Reshaping a minibinder against an excisionase family protein

A histidine on one of the target's helices lay against a phenylalanine and a glutamate of the starting binder, just where the two chains paired their strands. The target was an excisionase family DNA-binding protein from Actinomycetes, and the binder was a 76-residue miniprotein. All structures and binding effects here came from computation, not experiment.

Target sequence: MAARVDSTNRVITSESDAHVAREVLDELQGPDGVLRVEHAGRVAEPIPPEVGRVLQQVLDVMAHGGTVTISSTPAELTTSSAAAILGISRPTLLKMARADEIPSHQVGTHTRFRAEDVHAERRARRERERAAFAELRSLEDED

Starting binder: GYFIEIELEDGGETFTIEFSSKDDEKYAEFLKALLLQAIRAIKDFRDITSREALERVQEAVFDILIEFEEEIKKNS

A model of the two together, with the target as the first chain:
Amino acid sequence: MAARVDSTNRVITSESDAHVAREVLDELQGPDGVLRVEHAGRVAEPIPPEVGRVLQQVLDVMAHGGTVTISSTPAELTTSSAAAILGISRPTLLKMARADEIPSHQVGTHTRFRAEDVHAERRARRERERAAFAELRSLEDED
Amino acid sequence: GYFIEIELEDGGETFTIEFSSKDDEKYAEFLKALLLQAIRAIKDFRDITSREALERVQEAVFDILIEFEEEIKKNS
Repeated sequence: MAARVDSTNRVITSESDAHVAREVLDELQGPDGVLRVEHAGRVAEPIPPEVGRVLQQVLDVMAHGGTVTISSTPAELTTSSAAAILGISRPTLLKMARADEIPSHQVGTHTRFRAEDVHAERRARRERERAAFAELRSLEDED
Repeated sequence: GYFIEIELEDGGETFTIEFSSKDDEKYAEFLKALLLQAIRAIKDFRDITSREALERVQEAVFDILIEFEEEIKKNS
């Protein structure tokens, strides 16, 4: 199975993957925690610290068998794009914006959303859904 | 600008790494490519050793960094 470079990739780590990730992390880190790369007779520079930290954190989560989800989006989103991320309709999102339930702003006559606000709302909705499902399950078993 | 979210779940805890920059579509795509290539090298392990996985990660990171530098020069 090949991961695609697109807006969202979710990676589930197997036990074998976790083992390899731990060994890669241990070998790639220097004593000072700085990642360095040289290859094929080319002069390399140290991995930029912010990139290195992200790579280290990803490898560490994989080494523990965790899940990594990577997404990329424009920092400013149209209503259509924001609604797609949230898994709701455009009218529903606009209603939320008018009620100040999610931050928004105008560019001309168009409503726009910051990606960070949209992703924060996505996480909040997922948490609320989790909590609601847990409550339903605790009431009693039903078929 | 451009926004990268990396969501890490470990033992039921979620950690989010957020990245944005002014130069950002190309940088975001390079960072995403770097991470996916590192993950791919690890997940294709069945016929390679951990040393081979390390070498593939180093190679991918090097190639991506070189491409990033070339794109910056071309745009300046």

That histidine was the target's His119. Beside it, binder residues 1, 3, 5, 7 and 9 made backbone hydrogen bonds along the target from Ala75 to Thr67. The binder's first helix covered a hydrophobic surface including the target's Val51, Leu55, Val58 and Met62, and its second reached the target's Val24, Val37 and His39. Each variant was built on the best design so far and compared with it.

The first variant had glycine in place of Ile4, methionine in place of Ile6 and leucine in place of Ile39. It scored below the starting design. No reliable pose emerged. The binder's Ile6 had rested on the target's Ile70, and Ile39 on the target's Val11, Val58 and Met62. That packing may have suffered, or the flexible glycine may have loosened the pairing strand.

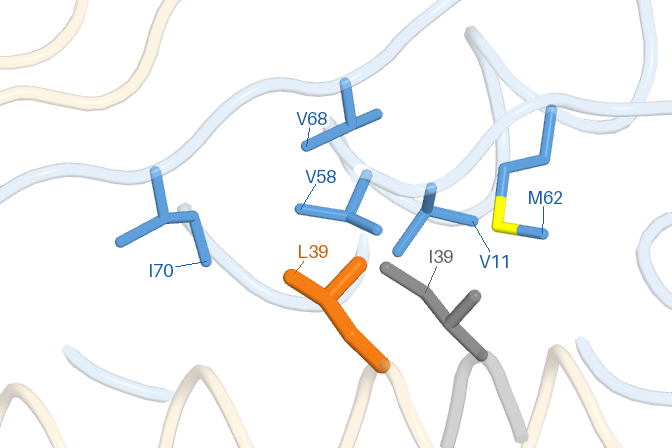
Leucine (new, orange) in place of Ile39 (old, gray), with the target's Val11, Val58 and Met62 in blue. The close-ups each come from a single predicted structure, whose polar contacts are dashed; only those that persist from model to model count as bonds in the text.

Next came leucine in place of Tyr2, isoleucine in place of Thr16, valine in place of Ala38 and phenylalanine in place of Leu54. The predicted effect was large and positive, and all four were carried forward. Ile16 and Val38 packed against the target's Arg123 and Leu55, respectively, which their predecessors had only grazed. Phe54 kept the target's Glu27 and Leu28 but lost Val24, while Leu2 gave up the tyrosine's packing on the target's Thr73 and Pro74. Filling gaps with nonpolar atoms plausibly helped, though no substitution was tested alone.

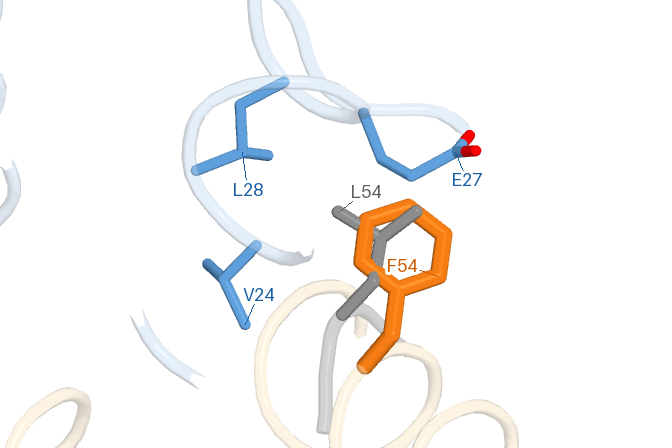
Phenylalanine in place of Leu54, with the target's Val24, Glu27 and Leu28.

With leucine in place of Ile6, threonine in place of Leu8 and valine in place of Lys43, the binder came out behind in the prediction. Thr8 lost the leucine's packing on the target's Gln57, Val58, Val61 and Val68, although Leu6 took over much of it. Valine could not keep the lysine's salt bridge to the target's Asp17 or its hydrogen bond to the Ile12 backbone. Strand pairing also came undone from the target's Ser71 to Ala75.

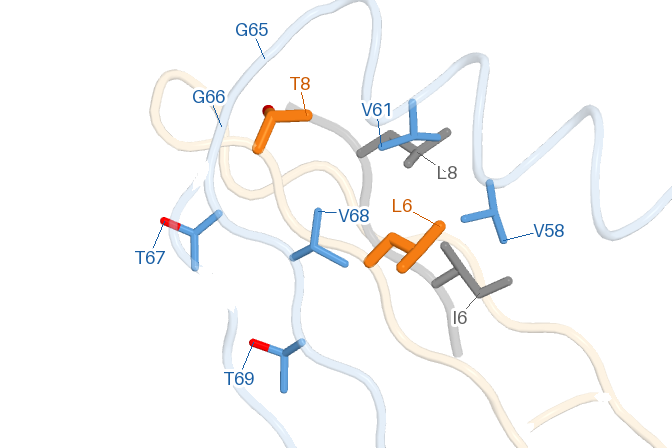
Leucine in place of Ile6 and threonine in place of Leu8, with the target's Val58, Val61 and Val68.

Leucine in place of Ile4 and alanine in place of Lys32 gave a variant predicted to bind far worse. It could not be placed with confidence. Ile4 had hardly touched the target, whereas Lys32 had hydrogen-bonded to the target's Ser7 and Ser72. Alanine's side chain cannot make those bonds, which may have contributed.

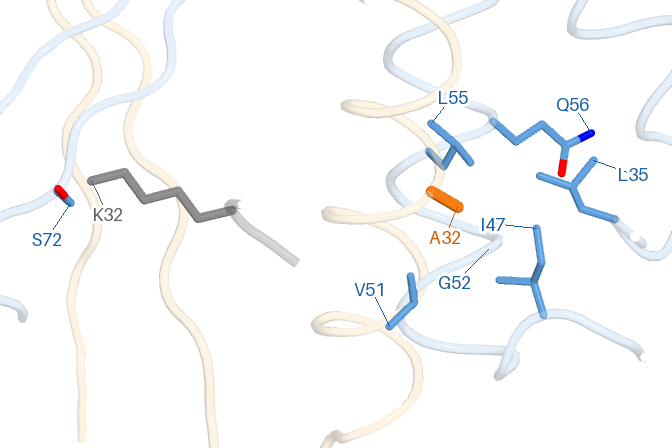
Alanine in place of Lys32, laid onto the earlier pose, with the target's Val51, Leu55 and Ser72.

Another variant combined glutamate in place of both Leu31 and Ile42, leucine in place of Phe54 and isoleucine in place of Phe68. It scored far below the best design so far, with no dependable pose. Leu31 had covered the target's Val51 and Val54, and Ile42 its Asp17, Val20, Ala21 and Met62. Burying carboxylates there would probably be costly, especially beside an aspartate.

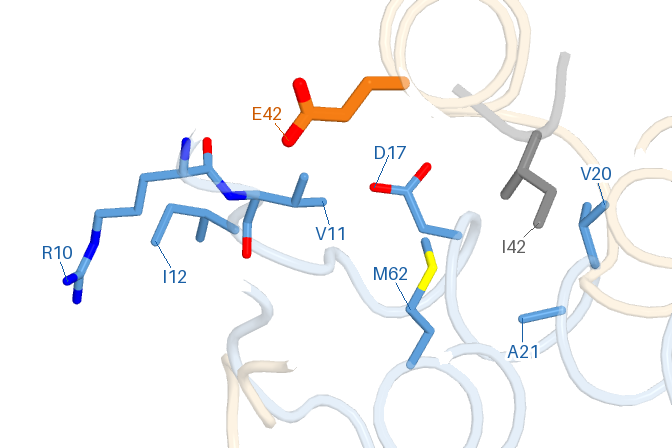
Glutamate in place of Ile42, laid onto the earlier pose, with the target's Asp17, Val20, Ala21 and Met62.

Serine in place of Arg40, glycine in place of Phe45, tyrosine in place of Phe54 and proline in place of Phe62 had a strongly negative predicted effect. The binding mode was left uncertain. Phe45 had rested on the target's Val20, and Phe62 on its Val37 and His39. Besides removing those rings, glycine and proline may have destabilized the binder's helices.

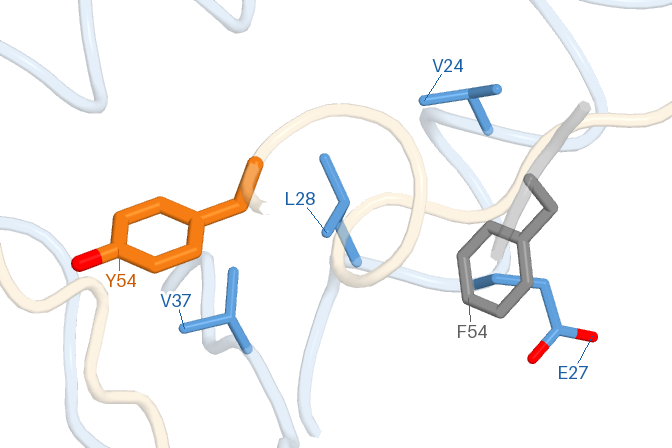
Tyrosine in place of Phe54, laid onto the earlier pose, with the target's Val24, Glu27 and Leu28.

Methionine in place of Phe45, paired with tyrosine in place of Leu65, came out far behind in the prediction. Leu65 had fitted against the target's Ile47 and Pro48, where a tyrosine may be too bulky. Without a trustworthy pose, the contacts could not settle the cause.

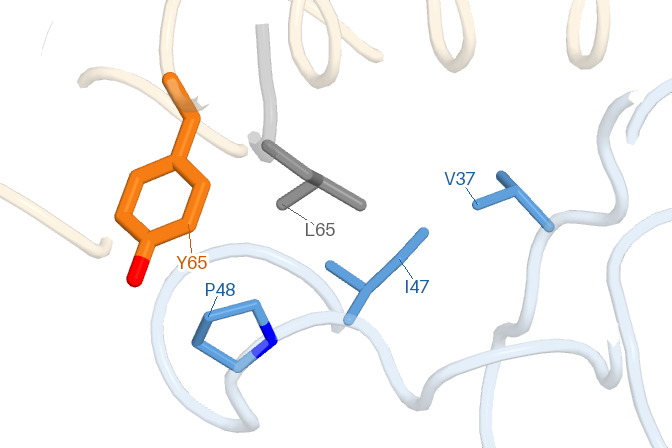
Tyrosine in place of Leu65, laid onto the earlier pose, with the target's Val37, Ile47 and Pro48.

Glycine in place of Glu25, paired with glutamine in place of Lys32, came out ahead in the prediction, and both were kept. Position 25, in a binder loop, had no lasting target contact either way. Gln32 retained the hydrogen bond to the target's Ser72 while losing the one to Ser7, suggesting that a neutral polar group sufficed. The binder's Asp10 also no longer sat close to the target's Asp60, perhaps easing repulsion.

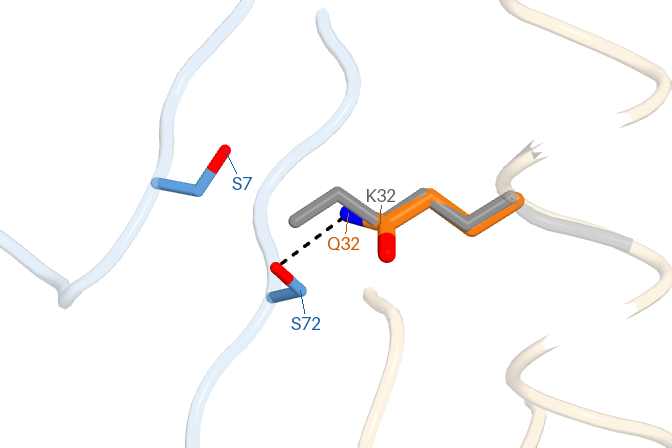
Glutamine in place of Lys32, with the target's Ser7 and Ser72.

The next variant carried leucine in place of Ala53, aspartate in place of Glu59 and isoleucine in place of Phe62. It was predicted to bind worse. Leu53 gained packing on the target's Val20, but the shorter Asp59 no longer reached the target's His39. Ile62 held the target's Val37 and His39 while losing Arg42 and Ala44, so this patch seemed to suit a broad ring.

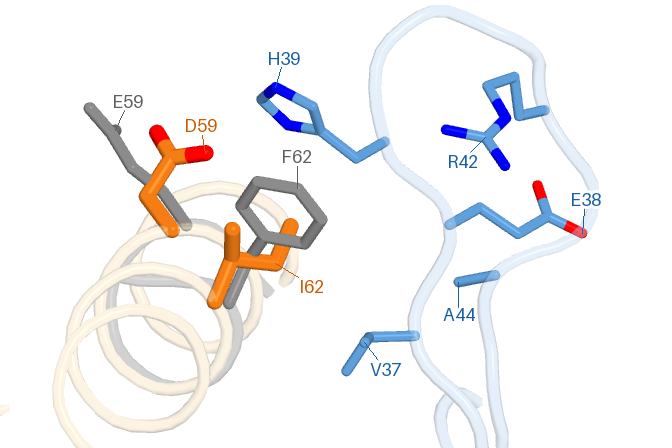
Isoleucine in place of Phe62 and aspartate in place of Glu59, with the target's Val37, His39, Arg42 and Ala44.

Leucine in place of both Ile6 and Ile17, with lysine in place of both Leu35 and Glu59, scored far below the best design so far. No convincing complex formed in the model. Leu35 had nestled among the target's Leu55, Val58 and Ile70, which offer a charge no partner, making Lys35 a likely but unproven cause.

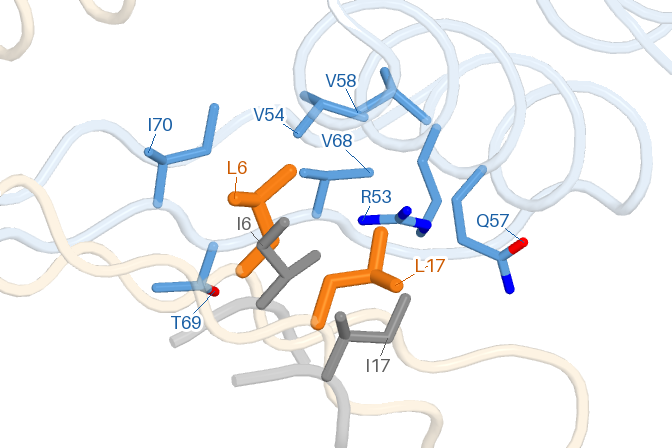
Leucine in place of Ile6 and Ile17, with the target's Val54, Gln57, Val58 and Ile70.

Then came phenylalanine in place of Ile6, asparagine in place of Lys22, aspartate in place of Leu31 and serine in place of Leu34. The predicted effect was strongly negative, and the pose unresolved. The two leucines had covered the target's Val51, Val54 and Leu55, a job for which small polar residues are probably ill suited. The new ring may also have crowded the target's Ile70.

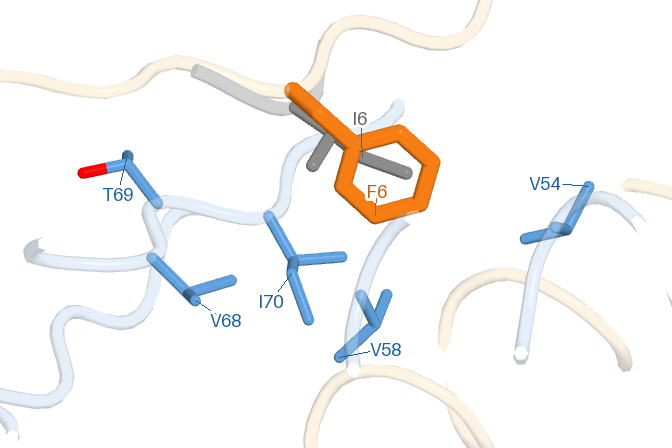
Phenylalanine in place of Ile6, with the target's Val58, Val68 and Ile70.

A variant with valine in place of Gly1, glutamine in place of Phe3, tyrosine in place of Glu9 and asparagine in place of Glu59 was predicted to bind far worse. The pose shifted as the strand slipped by two residues: binder positions 1, 3 and 5 now paired with the target's Thr73, Ser71 and Thr69, and Tyr9 lost the pairing with Thr67. Gln3 still met the target's His119, but not Ala115 or Glu116. The phenylalanine's fit against that helix may have helped set the register.

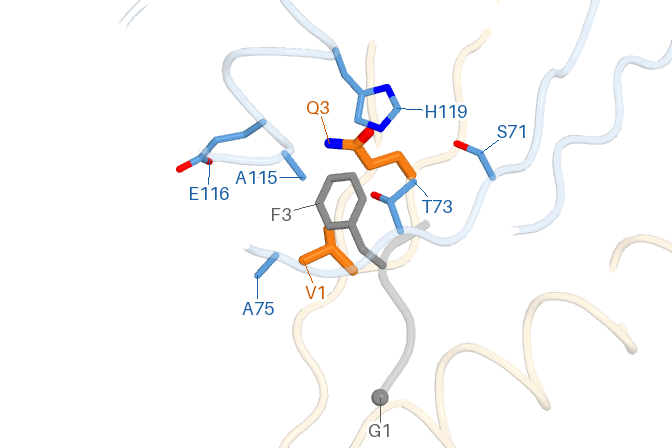
Glutamine in place of Phe3 and valine in place of Gly1, with the old binder laid onto the new pose and the target's Ser71, Thr73, Ala75 and His119.

Aspartate in place of both Glu7 and Ile17, leucine in place of Lys22 and tyrosine in place of Phe68 came out behind in the prediction. Asp7 kept its backbone pairing and added salt bridges to the target's Arg122 and Arg126, while Tyr68 reached the target's Pro48 and Glu50. The binder's Asp17, however, lost the isoleucine's packing on the target's Val54 and Gln57, and Gln32 lost its bond to the target's Ser72. The gains apparently did not cover the losses.

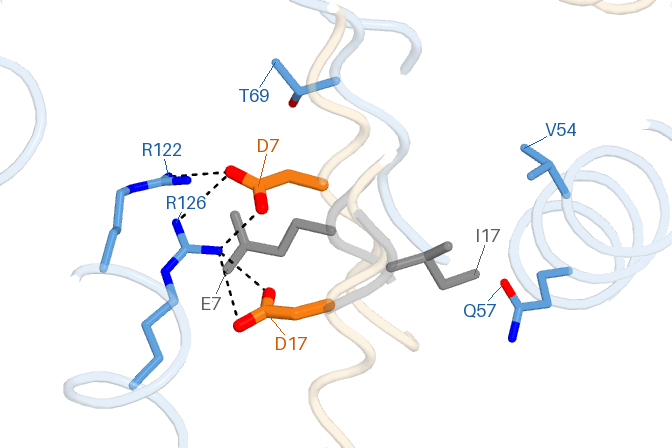
Aspartate in place of Glu7 and Ile17, with the target's Val54, Gln57, Arg122 and Arg126.

With leucine in place of Ile16, alanine in place of Leu35 and tryptophan in place of Phe68, the binder scored far below the best design so far. Ala35 still touched the target's Ile70 but fell short of Leu55 and Val58, presumably leaving a hollow in the interface. Leu16 traded the target's Arg123 for His119, and Trp68 found no steady partner.

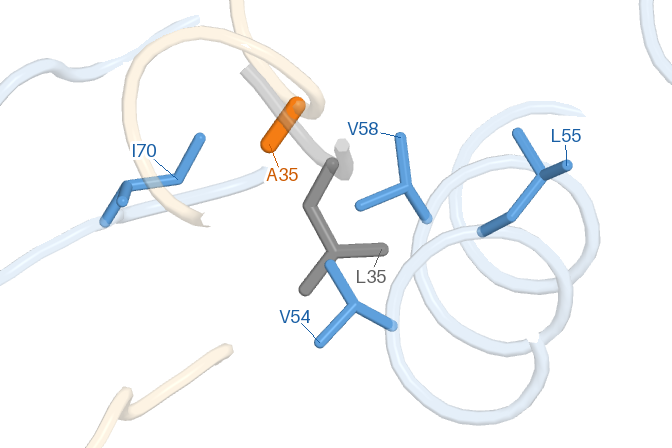
Alanine in place of Leu35, with the target's Leu55, Val58 and Ile70.

Isoleucine in place of Leu35, aspartate in place of Leu36 and phenylalanine in place of Ile39 had a negative predicted effect. Ile35 also lost the target's Leu55 and Val58, suggesting that leucine's shape mattered as well as its hydrophobicity. Asp36 only brushed the target's Asn9, where leucine had packed. Phe39 added contact with the target's Val68 and Ile70 without rescuing the combination.

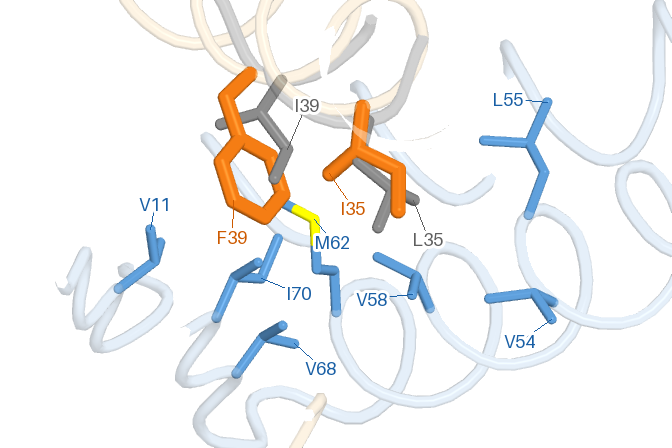
Phenylalanine in place of Ile39 and isoleucine in place of Leu35, with the target's Leu55, Val58, Val68 and Ile70.

Another variant had arginine in place of Ile17, leucine in place of both Phe19 and Phe54, and tyrosine in place of Leu34. It fell far behind in the prediction. Arg17 exchanged packing on the target's Val54 and Gln57 for a probably repulsive approach to its Arg53. Leu19 lost the target's Glu50 and Tyr34 lost its Leu55, so the same target helix was uncovered from several sides.

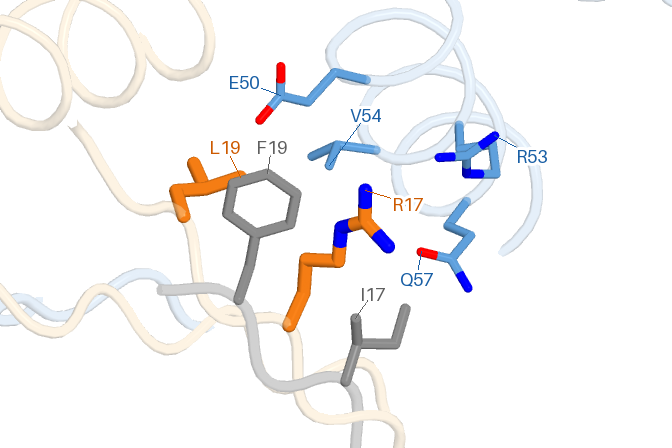
Arginine in place of Ile17 and leucine in place of Phe19, with the target's Glu50, Arg53, Val54 and Gln57.

Tyrosine in place of Glu5, glutamate in place of Ser20 and alanine in place of Arg46 gave a variant predicted to bind better, and all three were kept. Tyr5 preserved the backbone bond to the target's Ser71 and exchanged salt bridges with its Arg122 and Arg123 for packing on His119. Ala46 settled against the target's Ser16 and Val20, where arginine had made no steady contact. Glu20 gained the target's Ala75, though near the like charge of its Glu116. The added packing may have outweighed the poorer electrostatics, but the credit could not be divided.

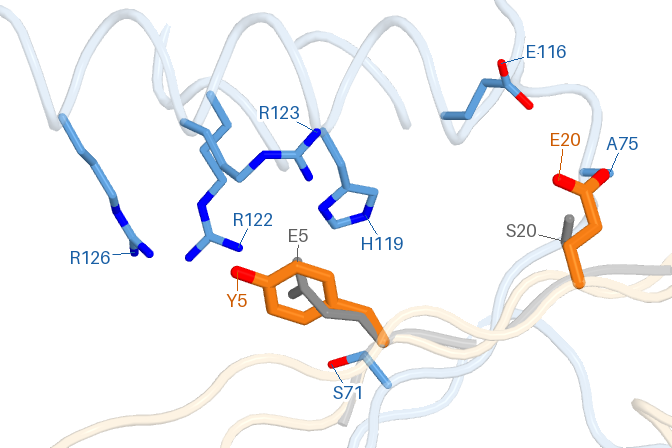
Tyrosine in place of Glu5 and glutamate in place of Ser20, with the target's Ala75, Glu116, His119, Arg122 and Arg123.

Isoleucine in place of Tyr5, tyrosine in place of Leu36, methionine in place of Glu67 and aspartate in place of Phe68 scored far below the best design so far. Ile5 and Tyr36 kept their predecessors' partners. The clearer changes were the loss of Glu67's hydrogen bond to the backbone of the target's Met1, and of Phe68's packing on the target's Met1 and Pro48. A looser hold on the target's amino terminus may have contributed.

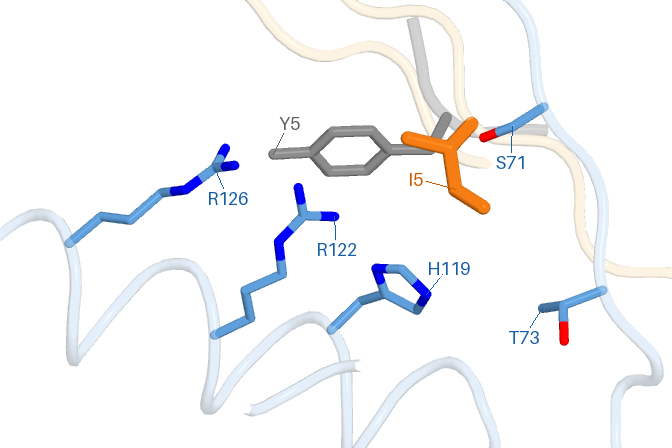
Isoleucine in place of Tyr5, with the target's Ser71, His119 and Arg122.

The overall best design therefore carried Leu2, Tyr5, Ile16, Glu20, Gly25, Gln32, Val38, Ala46 and Phe54, and was predicted to bind far better than the start, with a confidently modelled interface.

Final binder: GLFIYIELEDGGETFIIEFESKDDGKYAEFLQALLLQVIRAIKDFADITSREAFERVQEAVFDILIEFEEEIKKNS

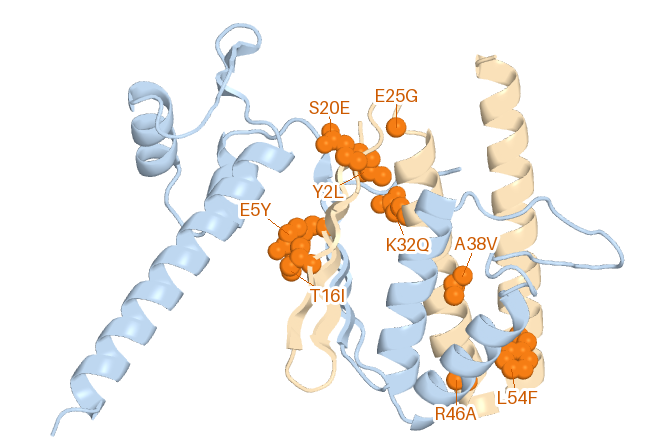
The final complex, with the target pale blue, the binder pale orange and side chains that differ from the start as orange spheres.

The predictions favored a binder strand paired in register with the target from Thr67 to Ala75, with aromatic rings at positions 3 and 5 against the target's His119. They favored well-fitted aliphatic residues over the target's hydrophobic face: the binder's Ile6, Leu8, Ile17, Leu31, Leu35, Ile39 and Ile42. Around these, the preferred binder had glutamine at 32 bonding to the target's Ser72, lysine at 43 pairing with its Asp17, and phenylalanines at 54, 62 and 68 against its Val24, His39 and Pro48, respectively. Because substitutions always came in groups, each preference remained an inference. The predictions argued against charges at binder positions 17, 31, 35 and 42, a smaller or differently branched residue at 35, and glycine or proline within the pairing strand or helices.